Q: What is the starting design, and how does it sit on its target?

A: It is a nanobody against a BamE domain-containing outer membrane protein assembly factor from Pseudomonas.

Target: MYKKTLAVVALAAVAAGCSSVKENVDTAKDRIEYREQPLVRDVKTGMTKEQVLQIGGTPSTQYTRKVKPGSCNNYVLNRDGKEQVFSVGFDSAGRVDSKGFETCESADHY

Starting binder: QVQLQESGGGLVQAGGSLRLSCAASGSISSIELMDWDRQAPGKQRELVATILSNGIAFYADSVKGRFTISRDNAKNTVYLQMNSLKPEDTAVYYCNAEEQRGRIFVLDYWGQGTQVTVSS

Predicted starting complex, target first:
Amino acid sequence: MYKKTLAVVALAAVAAGCSSVKENVDTAKDRIEYREQPLVRDVKTGMTKEQVLQIGGTPSTQYTRKVKPGSCNNYVLNRDGKEQVFSVGFDSAGRVDSKGFETCESADHY
Amino acid sequence: QVQLQESGGGLVQAGGSLRLSCAASGSISSIELMDWDRQAPGKQRELVATILSNGIAFYADSVKGRFTISRDNAKNTVYLQMNSLKPEDTAVYYCNAEEQRGRIFVLDYWGQGTQVTVSS
């Protein structure tokens, strides 16, 4: 009988498909919420590390990529006391190849 | 590669409406997030609306309730319906597309912009 409360497990299995939609919805919300943050607003593909430093200042940590080539900066954005992880990735030539609402470690995959 | 071209801008009186269009040269059905941004003279560019491939949309507070973003993937077009326009909405409006992997954006495409001028 207590295995019938496995409805929670069934909900977890359904969540796998819903997590893709939820992830995209959350990403869109974060883009709007953090839209005025310089790193979110101004960082573009192809920028140099020096340009990114001018936009966002010193990163929280710097990460040497292990799966993809290059490096990545971790940042913590703050808006009204809320903290949000953000990262900016760089290719082997030191040019921005990505940015987003994940840690460098989580984003280091093809 | 996607190329974007905005149209539909112009001069309109306060309280009026405009509908912007963004035509894409390639299919946008694989692009998860499409945006409208604007930049007024002397101001920073700001994101005003974003839309997912499934049609779910989010808005900056300054335009919420007045602007509606929509997309027609079959026509490779994104729209911005702007109602109850104010002089503060005067800006160049840009369409852009974001290629992403999860929560990470790897490429962005921008249009050339279309001018919207709202007179008092």

All structures and binding outcomes here are computed, not measured. Numbering runs sequentially along each chain, not by an antibody scheme. The binder's CDR1, CDR2 and framework Leu47 lie against the target helix around Asn24 to Ile32, while CDR3 also reaches the target's Ser98 to Glu102.

Q: The first mutant is Arg103Lys, in CDR3. The arginine touches target Glu23, Thr27 and Phe101 and forms a salt bridge with Asp30. Does the association become less stable?

A: Yes, it is predicted to. Lysine keeps the backbone bond to target Phe101 and touches Glu102, but loses Glu23, Thr27 and Asp30. Charge alone seems a poor substitute for arginine's broad, flat end.

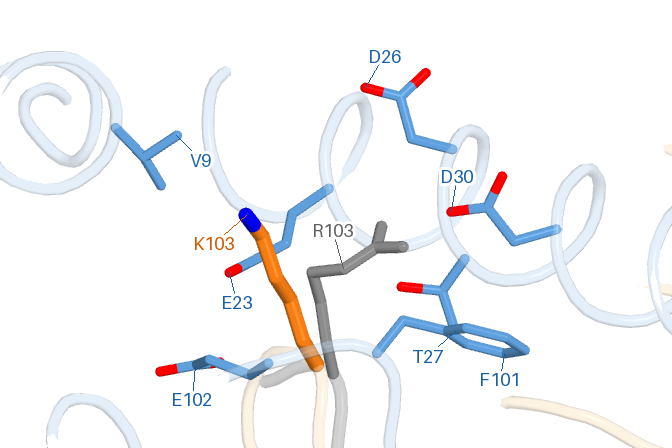
Arg103Lys near target Glu23, Thr27, Asp30 and Phe101, with the old side chain gray, the new one orange and target residues blue. Only one of the repeated predictions is pictured each time, with dashes for its possible hydrogen bonds; the text follows the consensus of the predictions, so the two can differ.

Q: In CDR3, Phe105 rests on target Thr27, Arg31, Lys99 and Phe101. What does Phe105Ile do to the interaction?

A: It tightens it greatly in the prediction, and is carried forward. Isoleucine touches only target Arg31 and Lys99, keeping the backbone bond to Lys99. Binder Gln100 now reaches target Thr27 and binder Glu46 pairs with target Arg35, although binder Arg103 loses several bonds. A smaller side chain may let the binder settle better.

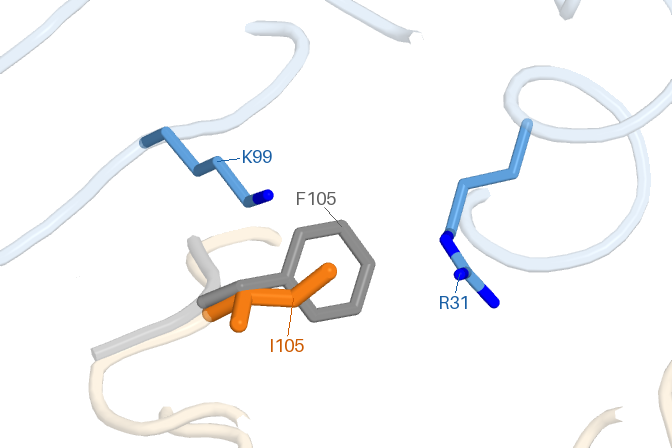
Phe105Ile beside target Arg31 and Lys99, with the old binder laid onto the new pose.

Q: Neighboring Ile104 lies on target Ser98 to Gly100, Glu102 and Ala107. Is Ile104Met better, worse or equivalent?

A: It is a better predicted binder and becomes the best design so far. Methionine covers the same residues, while binder Arg103 gains backbone bonds to target Phe101 and Glu102. A flexible, unbranched side chain probably eases the loop's fit.

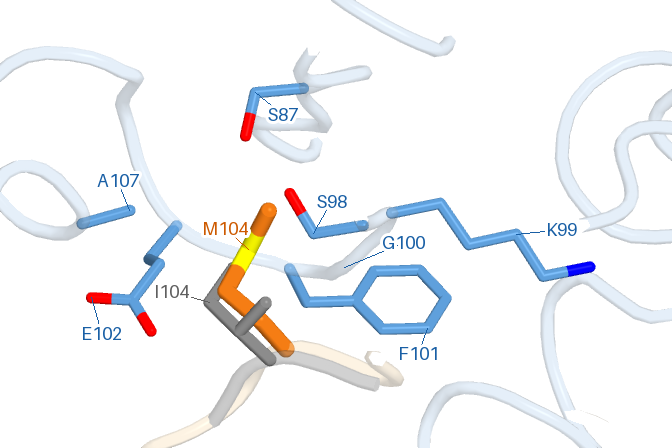
Ile104Met against target Ser98 to Glu102 and Ala107.

Q: Tyr59, in CDR2, only grazes target Ile32. Does Tyr59Gly bind more tightly or more loosely?

A: Neither; predicted binding is about the same, so tyrosine stays. Glycine grazes the same residue, suggesting the ring contributes little.

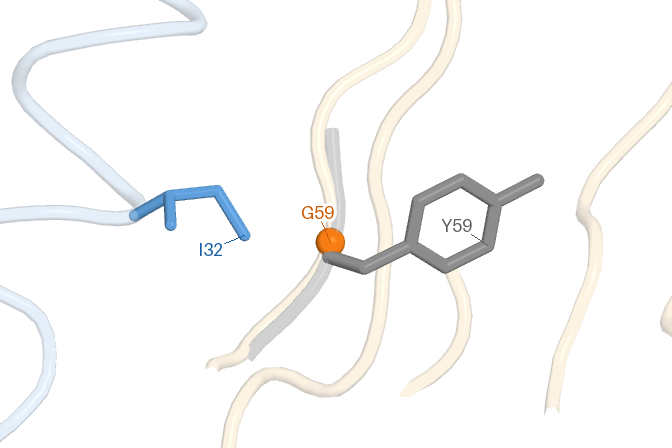
Tyr59Gly near target Ile32.

Q: Gln100, in CDR3, hydrogen-bonds to target Asn24 and Thr27. Does Gln100Tyr destabilize the complex?

A: Yes, the modelled complex is less stable. Tyrosine touches target Thr27 and bonds to Arg31 but abandons Asn24, and binder Arg103 loses a salt bridge to target Asp26. The long ring may fit this spot poorly.

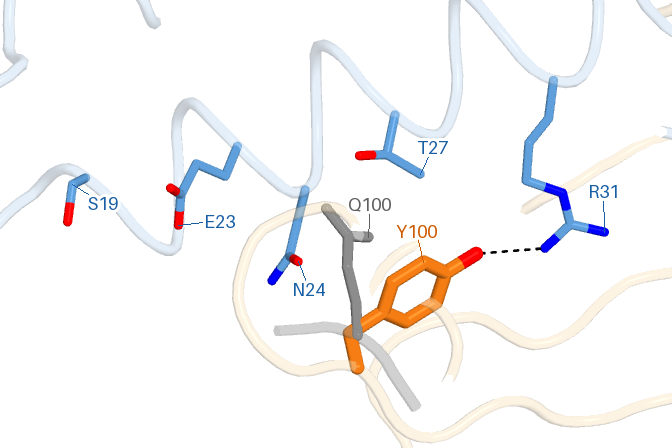
Gln100Tyr near target Asn24, Thr27 and Arg31.

Q: Gly102, in CDR3, brushes target Cys18, Ser19, Glu23, Thr27 and Glu102. What does Gly102Val do?

A: It loosens the predicted interaction. Valine meets target Ser19 and Tyr110, but binder Arg103 trades target Asp26 for Asp30 and loses its backbone bond to Phe101. The loop may need glycine's flexibility.

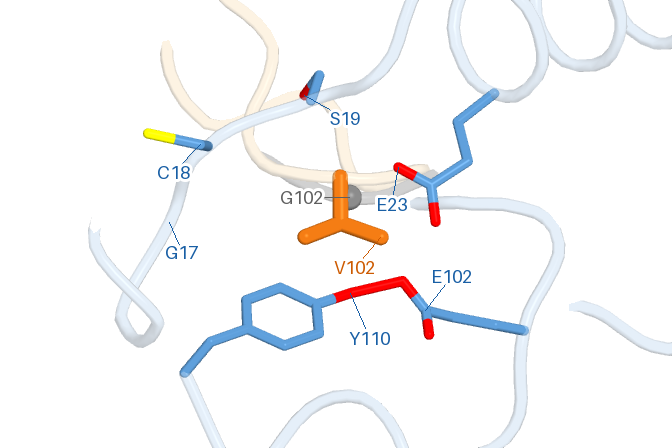
Gly102Val near target Ser19, Glu23 and Tyr110.

Q: One mutant combines Glu32Asn in CDR1, Phe58Val in CDR2, and Glu98Ile and Gln100Leu in CDR3. Glu32 bonds to target Asn24, Phe58 covers Val25, Ala28 and Lys29, Glu98 pairs with Arg31, and Gln100 bonds to Asn24 and Thr27. Better, worse or equivalent?

A: Better, as computed, and all four are carried forward. Asn32 bonds to target Ser19, Val58 covers Ala28, Lys29 and Ile32, Ile98 rests on Arg31, and Leu100 on Asn24 and Thr27. Nonpolar packing along the helix may outweigh the lost polar bonds, but no single change can be credited.

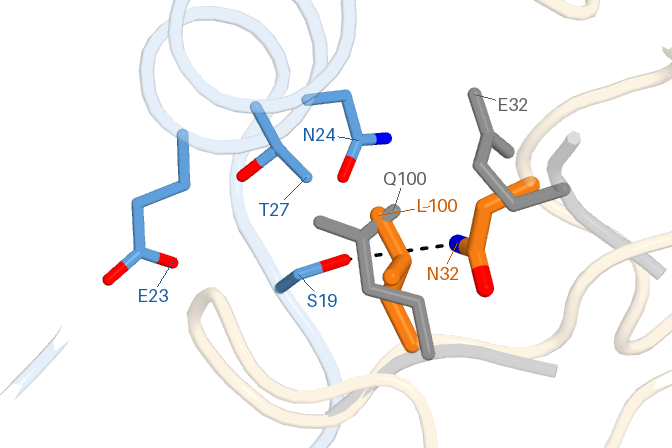
Gln100Leu and Glu32Asn near target Ser19, Asn24 and Thr27.

Q: Ile105 touches target Arg31 and Lys99. Is Ile105Tyr tighter or looser than the best design so far?

A: Looser, by prediction. Tyrosine adds target Thr27, Gly100 and Phe101, yet binder Thr50 loses target Ala28 and binder Arg103 loses its bond to target Glu102. Like the original phenylalanine, the ring may wedge its neighbors out of place.

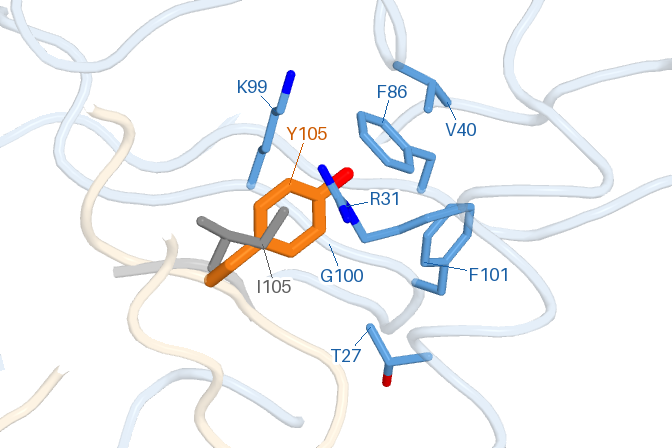
Ile105Tyr among target Thr27, Arg31, Lys99 and Phe101.

Q: Does Tyr59Pro, at the position grazing target Ile32, make the association less stable?

A: No, expected stability is about the same, and tyrosine remains. Proline also only skims target Ile32, which again suggests a marginal position.

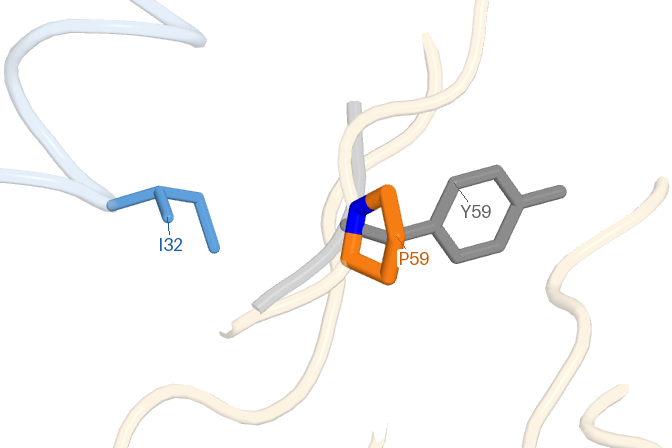
Tyr59Pro near target Ile32.

Q: What do Ile56Tyr, Leu100Phe, Ile105Tyr and Val106Ile do together? Ile56, in CDR2, touches target Val25, Leu100 touches Asn24 and Thr27, Ile105 touches Arg31 and Lys99, and Val106 skims Asp97 and Ser98.

A: They greatly loosen the modelled interaction. Tyr56 adds target Lys29 and Tyr105 spreads to Thr27, Gly100 and Phe101, while the other two keep their partners. Binder Ile98 loses target Arg31. Crowding is plausible, and Ile105Tyr is unfavorable alone, but the others' shares are unknown.

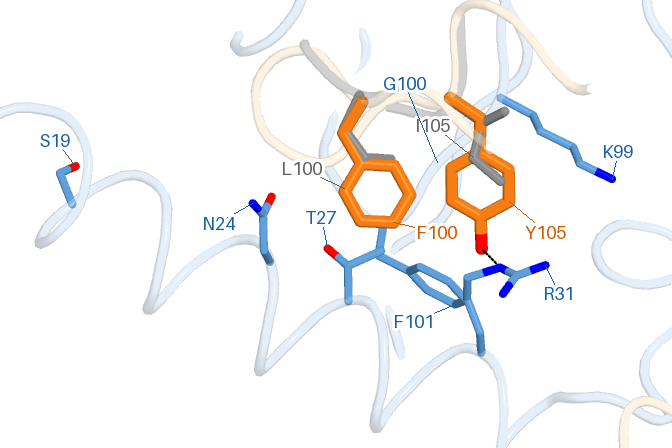
Ile105Tyr and Leu100Phe near target Asn24, Thr27, Arg31 and Lys99.

Q: Asn32 hydrogen-bonds to target Ser19. How does Asn32Ser rate?

A: Equivalent in the prediction, so asparagine stays. Serine loses that bond and merely brushes target Asn24, so the bond appears dispensable.

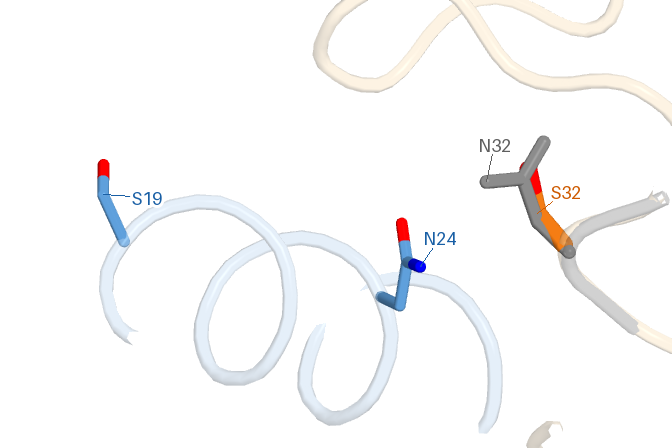
Asn32Ser near target Ser19 and Asn24.

Q: Consider Asn32His, Leu52Trp, Asn54Val and Ile105Glu. Asn32 bonds to target Ser19; in CDR2, Leu52 covers target Asn24 and Val25 and Asn54 grazes Val21; Ile105 touches target Arg31 and Lys99. Tighter or looser?

A: Much looser, as computed. His32 loses target Ser19, Trp52 trades Val25 for Val21, and Val54 has no lasting contact. Glu105 gains a salt bridge to target Arg31, but burying a charge may cost more than it returns. None of the four is isolated.

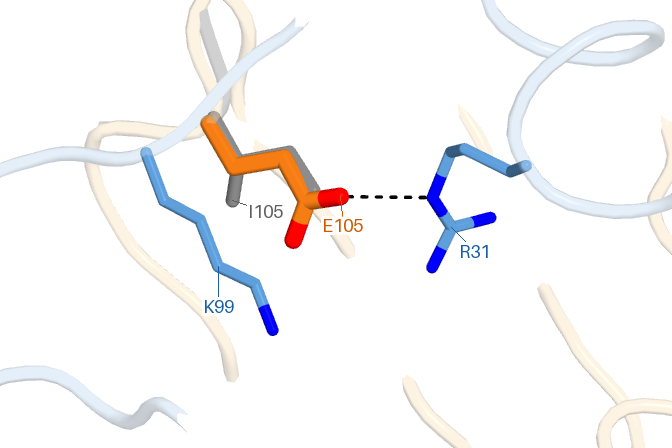
Ile105Glu beside target Arg31 and Lys99.

Q: In CDR3, Leu100 touches target Asn24 and Thr27, Arg101 touches Cys18 and Tyr110, Arg103 bonds to Asp26, Thr27, Asp30, Phe101 and Glu102, and Ile105 touches Arg31 and Lys99. Do Leu100Met, Arg101Ile, Arg103Tyr and Ile105Trp together reduce stability?

A: Yes, predicted stability falls. Met100 keeps its partners, Ile101 only skims the target, Tyr103 loses most of the bonds, and Trp105 reaches as far as target Phe86. Another ring at 105 is a suspect, though the cause cannot be separated.

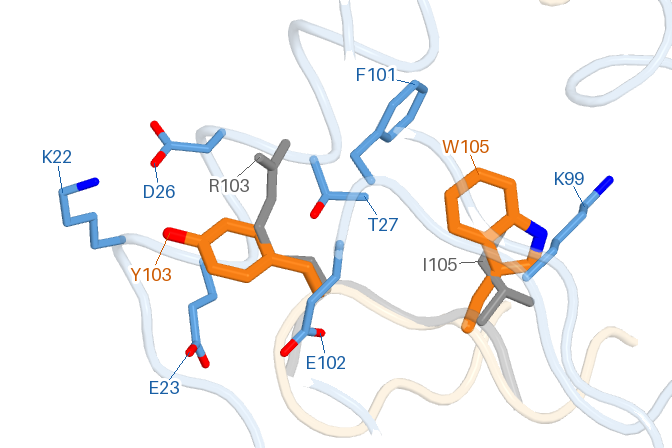
Arg103Tyr and Ile105Trp near target Glu23, Asp26, Lys99 and Phe101.

Q: Asp35, in CDR1, forms a salt bridge with target Arg31. What does Asp35Phe do?

A: It sharply loosens the predicted interaction. Phenylalanine rests on target Arg31 without balancing its charge, and binder Leu47 and Ala60 lose target Arg35. Lost charge pairing and added bulk probably both matter.

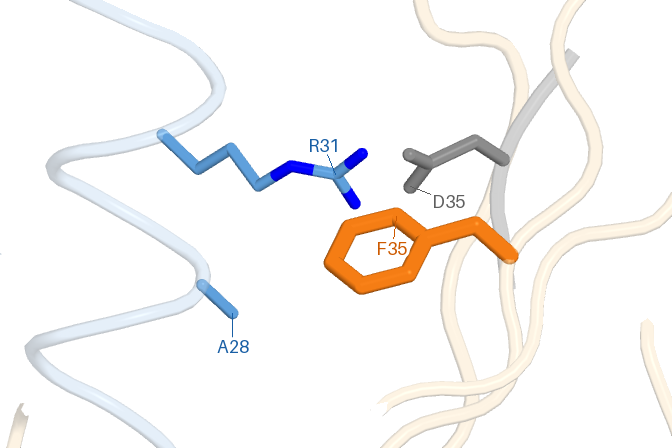
Asp35Phe near target Ala28 and Arg31.

Q: Gly55, in CDR2, makes no lasting target contact. Is Gly55Asp better, worse or equivalent?

A: Equivalent as modelled, and glycine stays. Aspartate also remains clear of the target, which likely explains the tolerance.

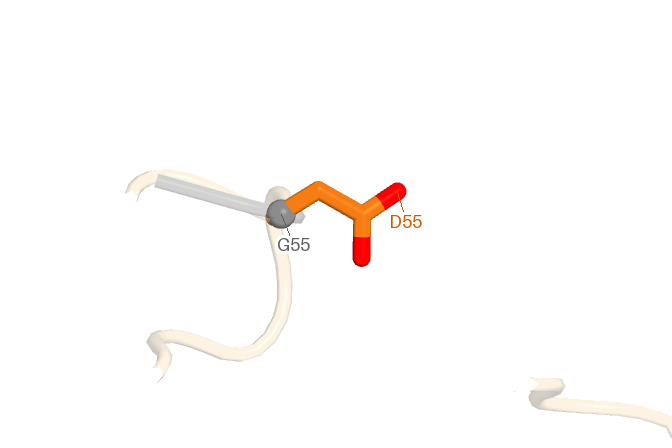
Gly55Asp, with no target residue close enough to draw.

Q: Arg103 lies on target Glu23 and bonds to Asp26, Thr27, Asp30, Phe101 and Glu102. Does Arg103Tyr alone bind more tightly or more loosely?

A: Neither; it is expected to bind about as well, and arginine stays. Tyrosine loses the salt bridge but still covers target Glu23, Asp26 and Glu102. Flat packing may matter more than charge here, although lysine's result comes from an earlier design.

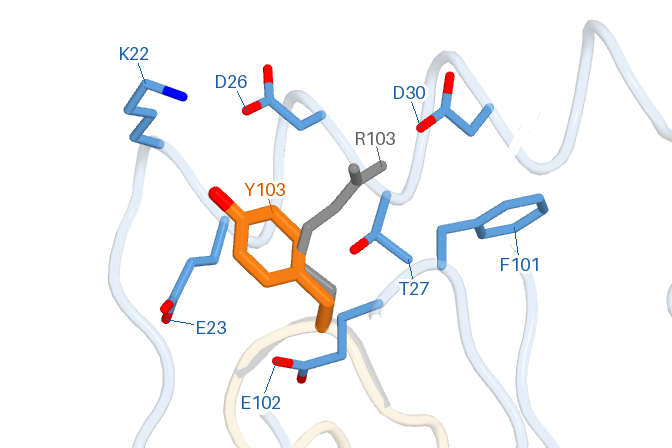
Arg103Tyr near target Glu23, Asp26, Asp30 and Glu102.

Q: Which design is best overall?

A: The one carrying Glu32Asn, Phe58Val, Glu98Ile, Gln100Leu, Ile104Met and Phe105Ile. It is predicted to bind far better than the start, with a confidently modelled interface.

Final binder: QVQLQESGGGLVQAGGSLRLSCAASGSISSINLMDWDRQAPGKQRELVATILSNGIAVYADSVKGRFTISRDNAKNTVYLQMNSLKPEDTAVYYCNAIELRGRMIVLDYWGQGTQVTVSS

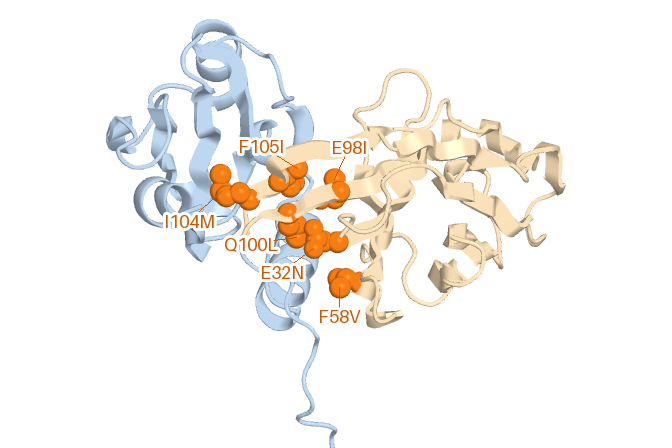
The final complex, with the target pale blue, the binder pale orange and side chains differing from the start as orange spheres.

Q: What does this target want from a binder?

A: The predictions favor Asp35 paired with target Arg31, and a compact nonpolar Ile105 between target Arg31 and Lys99. They favor flexible Met104 along the target strand, glycine at 102, and a broad side chain, arginine or tyrosine, at 103. Against the target helix, Val58, Ile98 and Leu100 are supported as a group. Binder positions 32, 55 and 59 tolerate the single changes tried. The predictions argue against rings at 35 and 105, tyrosine at 100, valine at 102 and lysine at 103, even where a larger side chain touches more of the target.